# Design review: an antibody Fv against a Salinivibrio DUF3293 protein

The target was a DUF3293 domain-containing protein from Salinivibrio.

Target sequence: MCDPDNQQELWKTYQSIAFHAPQAPDAEAFAILTAFNPRSQPLSEKENQSRNAQLESAMTQQGIRYWPMNGGAPDGSWYEPGFAVAVDKHEAMLLAQQWQQNAIYWVENDSLWLLPVLMDAFTPQSLNVRFSSLFTAATR

Starting Fv, with heavy (HC) and light (LC) chains each numbered sequentially: VH: QVQLVQSGAEVKKPGASVKVSCKASGYTFTNHYIHWVRQAPGQGLEWMGYINTLTGLTKYNEKFRGKATMTSDTSASTAYMELSSLRSDDTAVYYCARPDDDDPYFAYWGQGTTVTVSS VL: DIVMTQSPSTLSASVGDRVTITCKASQDVKKWVAWYQQKPGKAPKLLISDASNLQSGVPSRFSGSGSGTEFTLTISSLQPDDFATYFCQQSFKSPATFGQGTKLEIK

Computed backbone of the complex, before any changes:
């Protein structure tokens, strides 16, 4: 699928995204991130679930507010479990770096951005779309 | 039965330092951060910061950055908080505290350590 | 920092009374408020999480409500064991901040 070592292809791939969760986050600004597949390198489902459980515990221990948020293919054919996280942009970047994520999504006043974390060749990019237009309220 | 047991009361002179300990039992020490909370006489509670007991990484309330230093010893299941360059307004009760598993609020508290700074 | 302001600062009441303590946040903290009870010489005890969720082992006469900027703690029928100081705390944004406390005294 996507070559993990091809930064240009990864960046393009990250721009085709949709989100779902039981409800929209109760915040006007938040990051969307996951502990799944560090540096976009596939891990087993069990390892990824353990990493997300550790991320969730760390956020709770730090007093960070978060909500479940799945990200995946716009047609709904797959998704990765993750979190919407109510911290400022700088803190979100540090958290993503700690969890070895290439990039994260940033939502501010319903505007969706893609932020590079480990991808030095890129700068923040507006996806020119409202987060709400890509979000589906669903339990699955 | 989660327990946090703190070291005893301290009386110090201005300019000294003090190191308060918080020994944890009843759970896996590295699974939970330890937070520190201050209560000056007749006053409310102030969050001072936390330490990640697994990695040693800390976060401080800006009010206490440079004043407080938080460390831990995983082999002793003990967290420490050191206050430097003590002044009389550092007189307070200092608590260690821990959130519950799924909740950021402080479900478990040490008994408190009274630090008195007087000349 | 988010300022949490409690009222009243001191409340005198009798056993059996219904009492209400109010906490106001300087900005919207959604429902992310806790209430603690503290007796002299003791550590705080968590009573209520997320504005209204009663902690295990806390008597059902304690209840909490509110969202946004205004929150209340209610004791429906005051018991002798309830004379203490009560604190609210927000956990929406770092640093976590507490109200200044409300001392509940025997009338």

All structures and binding effects described here were inferred by computation, and none was measured.

## The acidic patch and the glutamine pair

The first design carried LC K30H, replacing a CDR-L1 lysine that lay against target D26 and formed salt bridges with target D26 and E28. In simulations of the complex, this variant was predicted to bind less favorably than the parent sequence, meaning the best design so far. The histidine could not be placed reliably. Being shorter and mostly neutral, it was probably a poor partner for these acidic loop residues.

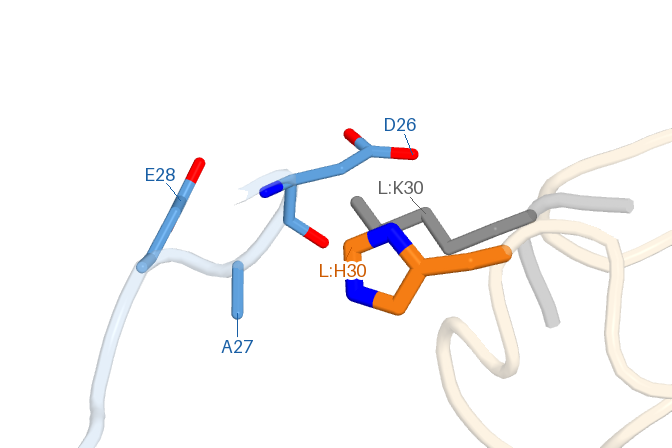
LC K30H is shown near target D26, A27 and E28, with the old side chain gray, the new one orange and target residues blue. These views use one predicted model apiece and draw its polar contacts as dashes; the description keeps to bonds found in a majority of the models.

HC Y50P removed a CDR-H2 ring that rested against Q62, on a target helix. Predicted binding after this mutation was weaker. No dependable pose emerged, but proline would offer none of the aromatic surface and might also distort the local backbone.

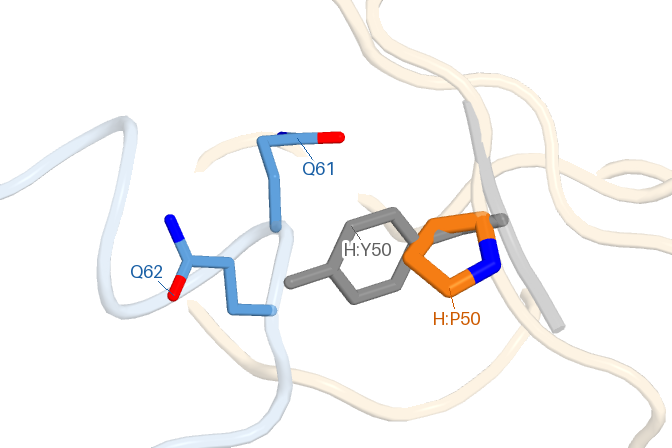
HC Y50P is overlaid on the parent pose beside target Q61 and Q62.

## Around target R65 and the nearby helix

LC W32D put an aspartate in place of the CDR-L1 tryptophan that leaned on target R65. What it produced was weaker predicted binding. Its contacts were uncertain, though the result suggested that a broad ring served this arginine better than a small opposite charge.

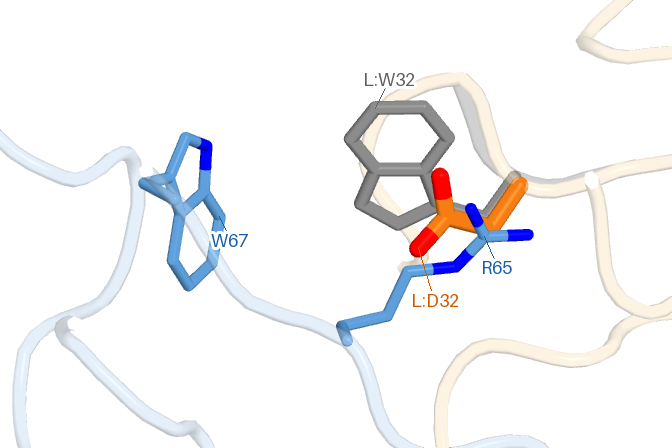
LC W32D is superimposed on the parent pose near target R65 and W67.

The next design combined HC P99L, D102S and D103G in CDR-H3, where the proline had grazed target Q61 and the aspartates had grazed target T60. With these mutations, the modelled Fv appeared to bind less tightly. Its pose was unresolved, and such faint original contacts did not explain the loss. The loop may have changed shape, but no single mutation could be blamed.

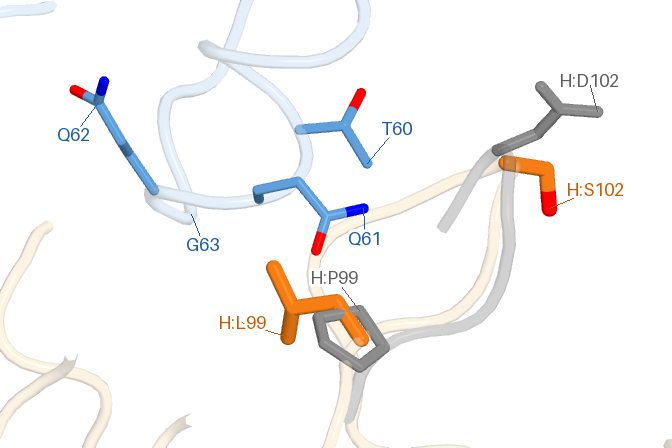
HC D102S and P99L are laid onto the parent pose by target T60, Q61, Q62 and G63.

LC K30R exchanged the lysine paired with target D26 and E28 for another positive residue. Computed binding came out weaker than for the parent sequence. The arginine had no trustworthy placement, but charge alone seemed insufficient, perhaps because the slimmer lysine fitted the acidic patch better.

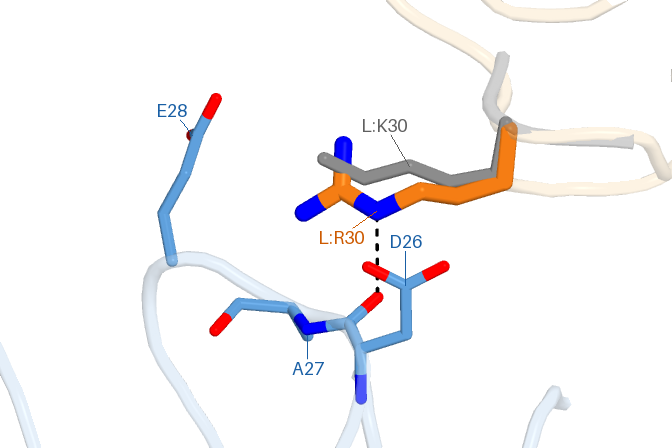
LC K30R is shown with target D26, A27 and E28.

LC S91V altered a CDR-L3 serine that made a backbone hydrogen bond to target R65. In simulations, the variant was predicted to bind less favorably than the parent sequence. Its geometry remained unclear. A backbone bond need not depend on the side chain, but valine branches close to the main chain and may have disturbed it.

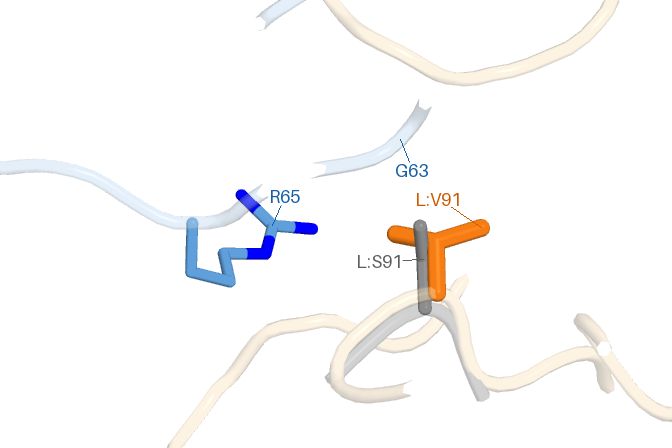
LC S91V is overlaid on the parent pose near target G63 and R65.

## Aromatic side chains and their neighbors

HC Y33F, HC P104G and LC W32Y were tested together. HC Y33 had nestled against target Q61 and Q62, with a backbone hydrogen bond to the former and a hydrogen bond to the latter. HC P104 had brushed target T60, G63 and R65, while LC W32 had lain against that arginine. Predicted binding after these mutations was weaker, and no reliable structure resulted. Losing the HC Y33 hydroxyl or loosening CDR-H3 could have mattered, but the effects were not separable.

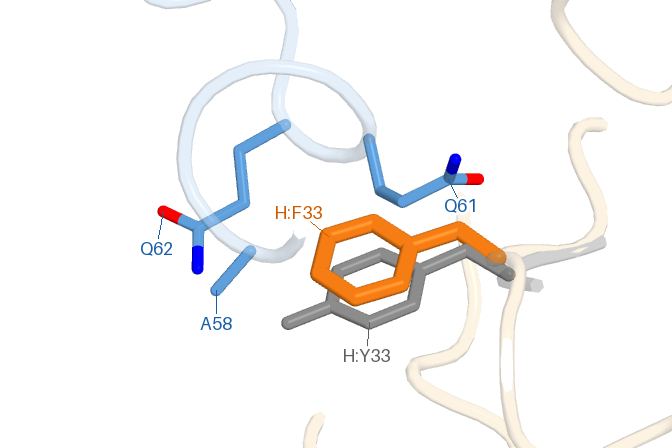
HC Y33F is superimposed on the parent pose with target A58, Q61 and Q62.

HC H35S replaced the CDR-H1 histidine that hydrogen-bonded to the backbone of target Q61. The mutation produced weaker computed binding. The new contacts could not be established, but serine was probably too short to span the same gap.

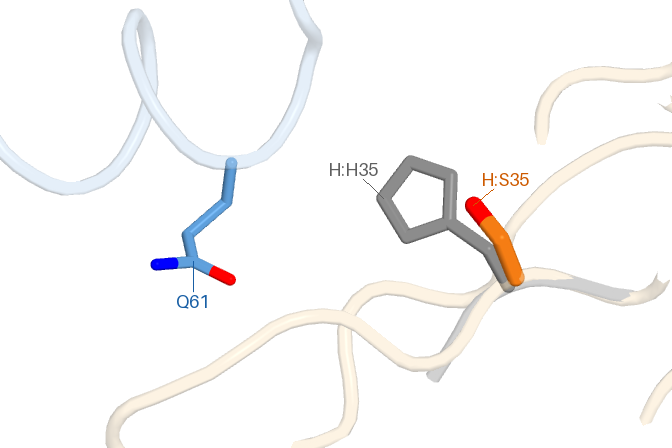
HC H35S is laid onto the parent pose beside target Q61.

Another design joined HC N31S, HC Y105L and LC W32R. The asparagine had only skimmed target S57, whereas the tyrosine had hydrogen-bonded to target R65 and the tryptophan had rested against it. With this set, the modelled Fv appeared to bind less tightly. No pose was convincing. Removing aromatic partners of R65 while bringing a positive charge near it was a plausible cause, though no mutation was isolated.

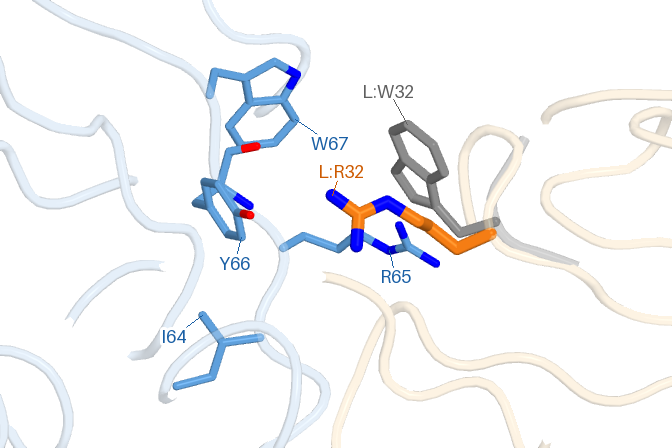
LC W32R is overlaid on the parent pose by target I64, R65, Y66 and W67.

LC K30Y placed an aromatic ring where lysine had bridged target D26 and E28. Predicted binding came out weaker than for the parent sequence. The ring's position was uncertain, but tyrosine cannot form salt bridges. Together with histidine and arginine, it suggested that both the charge and the shape of lysine mattered.

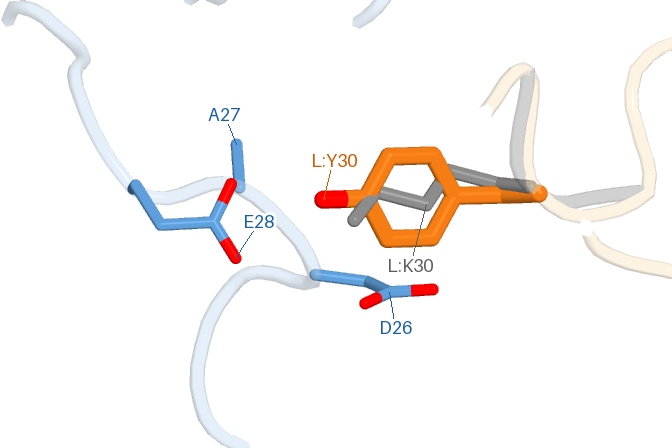
LC K30Y is superimposed on the parent pose near target D26, A27 and E28.

HC Y105M changed only the CDR-H3 tyrosine that hydrogen-bonded to target R65. In simulations, this variant was predicted to bind less favorably than the parent sequence, which was still the starting Fv. Methionine could not be positioned with confidence, and its lack of a hydroxyl and a rigid ring probably left the arginine less well held.

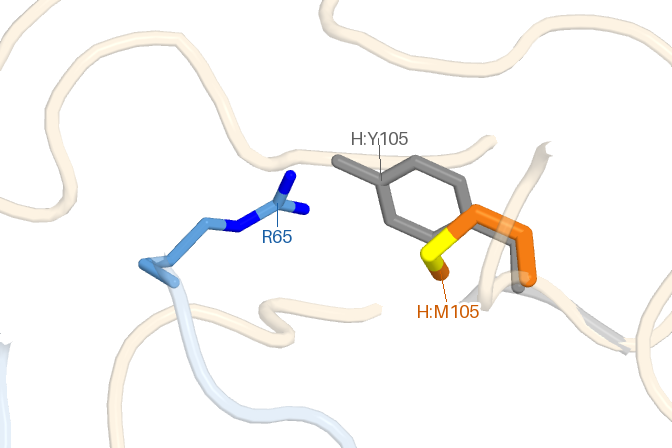
HC Y105M is laid onto the parent pose next to target R65.

## The surface from target G63 to W67

LC S91W introduced a bulky ring at the serine with the backbone hydrogen bond to target R65. Predicted binding after this mutation was far stronger, and the design became the parent sequence. Tryptophan kept the backbone bond and settled against target G63, where the absence of a side chain may leave room for a flat ring that reaches farther than valine. This apparently outweighed losing the HC H32 packing against target Q61 and the LC D50 salt bridge to target R65.

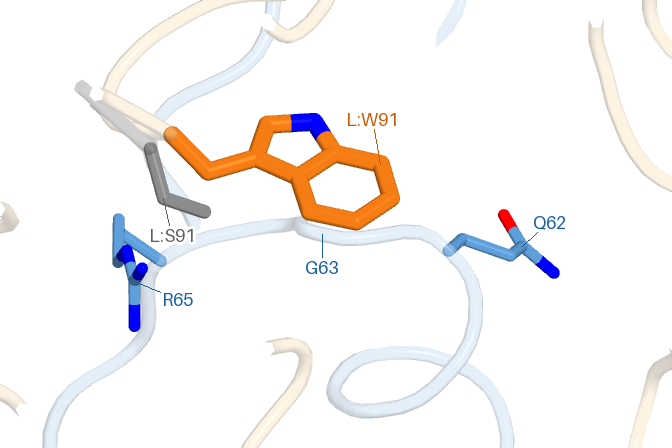
LC S91W is shown with target Q62, G63 and R65.

On that background, LC W32Y alone replaced the tryptophan lying against target R65. What it produced was tighter predicted binding, and it was carried forward. Tyrosine contacted both target R65 and the target strand residue W67, although LC K30 lost its salt bridge to target D26. The smaller ring probably fitted this surface better while preserving the aromatic face that aspartate and arginine lacked. Its earlier appearance in a lower-ranked design may have reflected the accompanying mutations or the different parent.

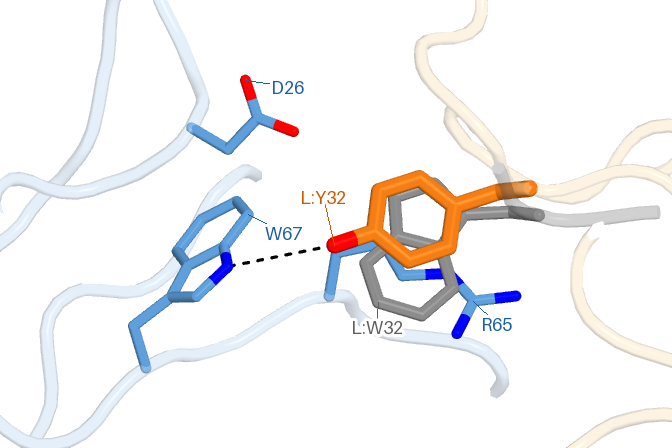
LC W32Y is shown with target D26, R65 and W67.

HC T53P, HC D102K and LC W91S were then combined. HC T53 had made no persistent target contact, HC D102 had grazed target T60, and LC W91 had covered target G63 while keeping its backbone bond to R65. With these mutations, the modelled Fv appeared to bind more tightly, and all were retained.

HC P53 still lacked a lasting contact, HC K102 only grazed target T60, and the restored LC S91 kept the backbone bond without the G63 packing. Elsewhere, HC H32 regained its packing against target Q61, HC D100 added a backbone hydrogen bond to that glutamine, and LC Y32 hydrogen-bonded to target D26. A backbone bond from HC N31 to target Q61 was lost, as was HC P104 packing against target T60. Contacts at the mutated positions did not explain the gain. The loops may have resettled, but no individual mutation could be credited.

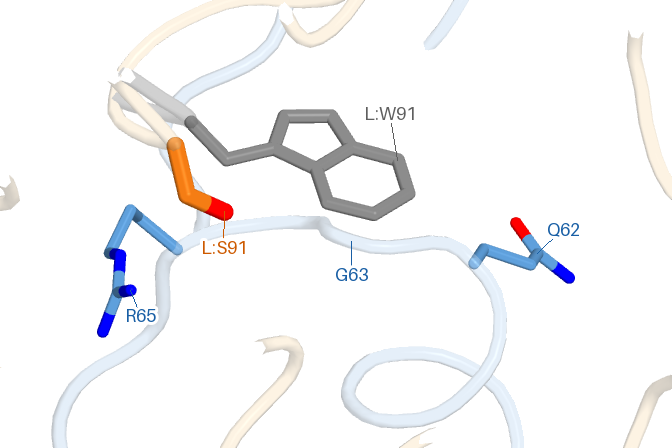
LC W91S is shown beside target Q62, G63 and R65.

## The whole interface

The best design overall carried HC T53P, HC D102K and LC W32Y. It was predicted to bind far more favorably than the starting Fv, and its interface was modelled with confidence.

Final sequence: VH: QVQLVQSGAEVKKPGASVKVSCKASGYTFTNHYIHWVRQAPGQGLEWMGYINPLTGLTKYNEKFRGKATMTSDTSASTAYMELSSLRSDDTAVYYCARPDDKDPYFAYWGQGTTVTVSS VL: DIVMTQSPSTLSASVGDRVTITCKASQDVKKYVAWYQQKPGKAPKLLISDASNLQSGVPSRFSGSGSGTEFTLTISSLQPDDFATYFCQQSFKSPATFGQGTKLEIK

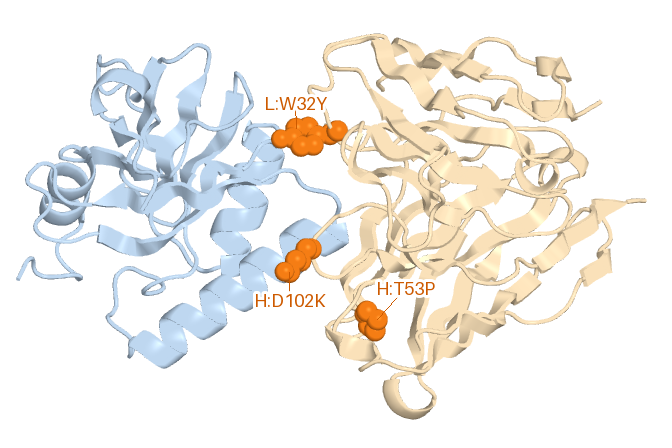
The final complex is shown with the target pale blue, the Fv pale orange and side chains that differ from the start as orange spheres.

The predictions favored an Fv that held target Q61 and Q62 with rings capable of hydrogen bonding. HC H32, Y33, H35 and Y50 surrounded these glutamines, supported by HC P99 and D100, while HC K59 supplied a positive partner for target E91. At target R65, the predictions favored tyrosines at HC 105 and LC 32, alongside HC P104 and the acidic LC D50, whose salt bridge was present in the final model. LC 91 kept its backbone bond as either serine or tryptophan. The acidic patch favored lysine at LC 30, while nearby LC D28 sat close to target E28, a possible repulsion that went untested.

The predictions argued against replacing that lysine, even with arginine, and against aspartate at LC 32, valine at LC 91, serine at HC 35, proline at HC 50 and methionine at HC 105.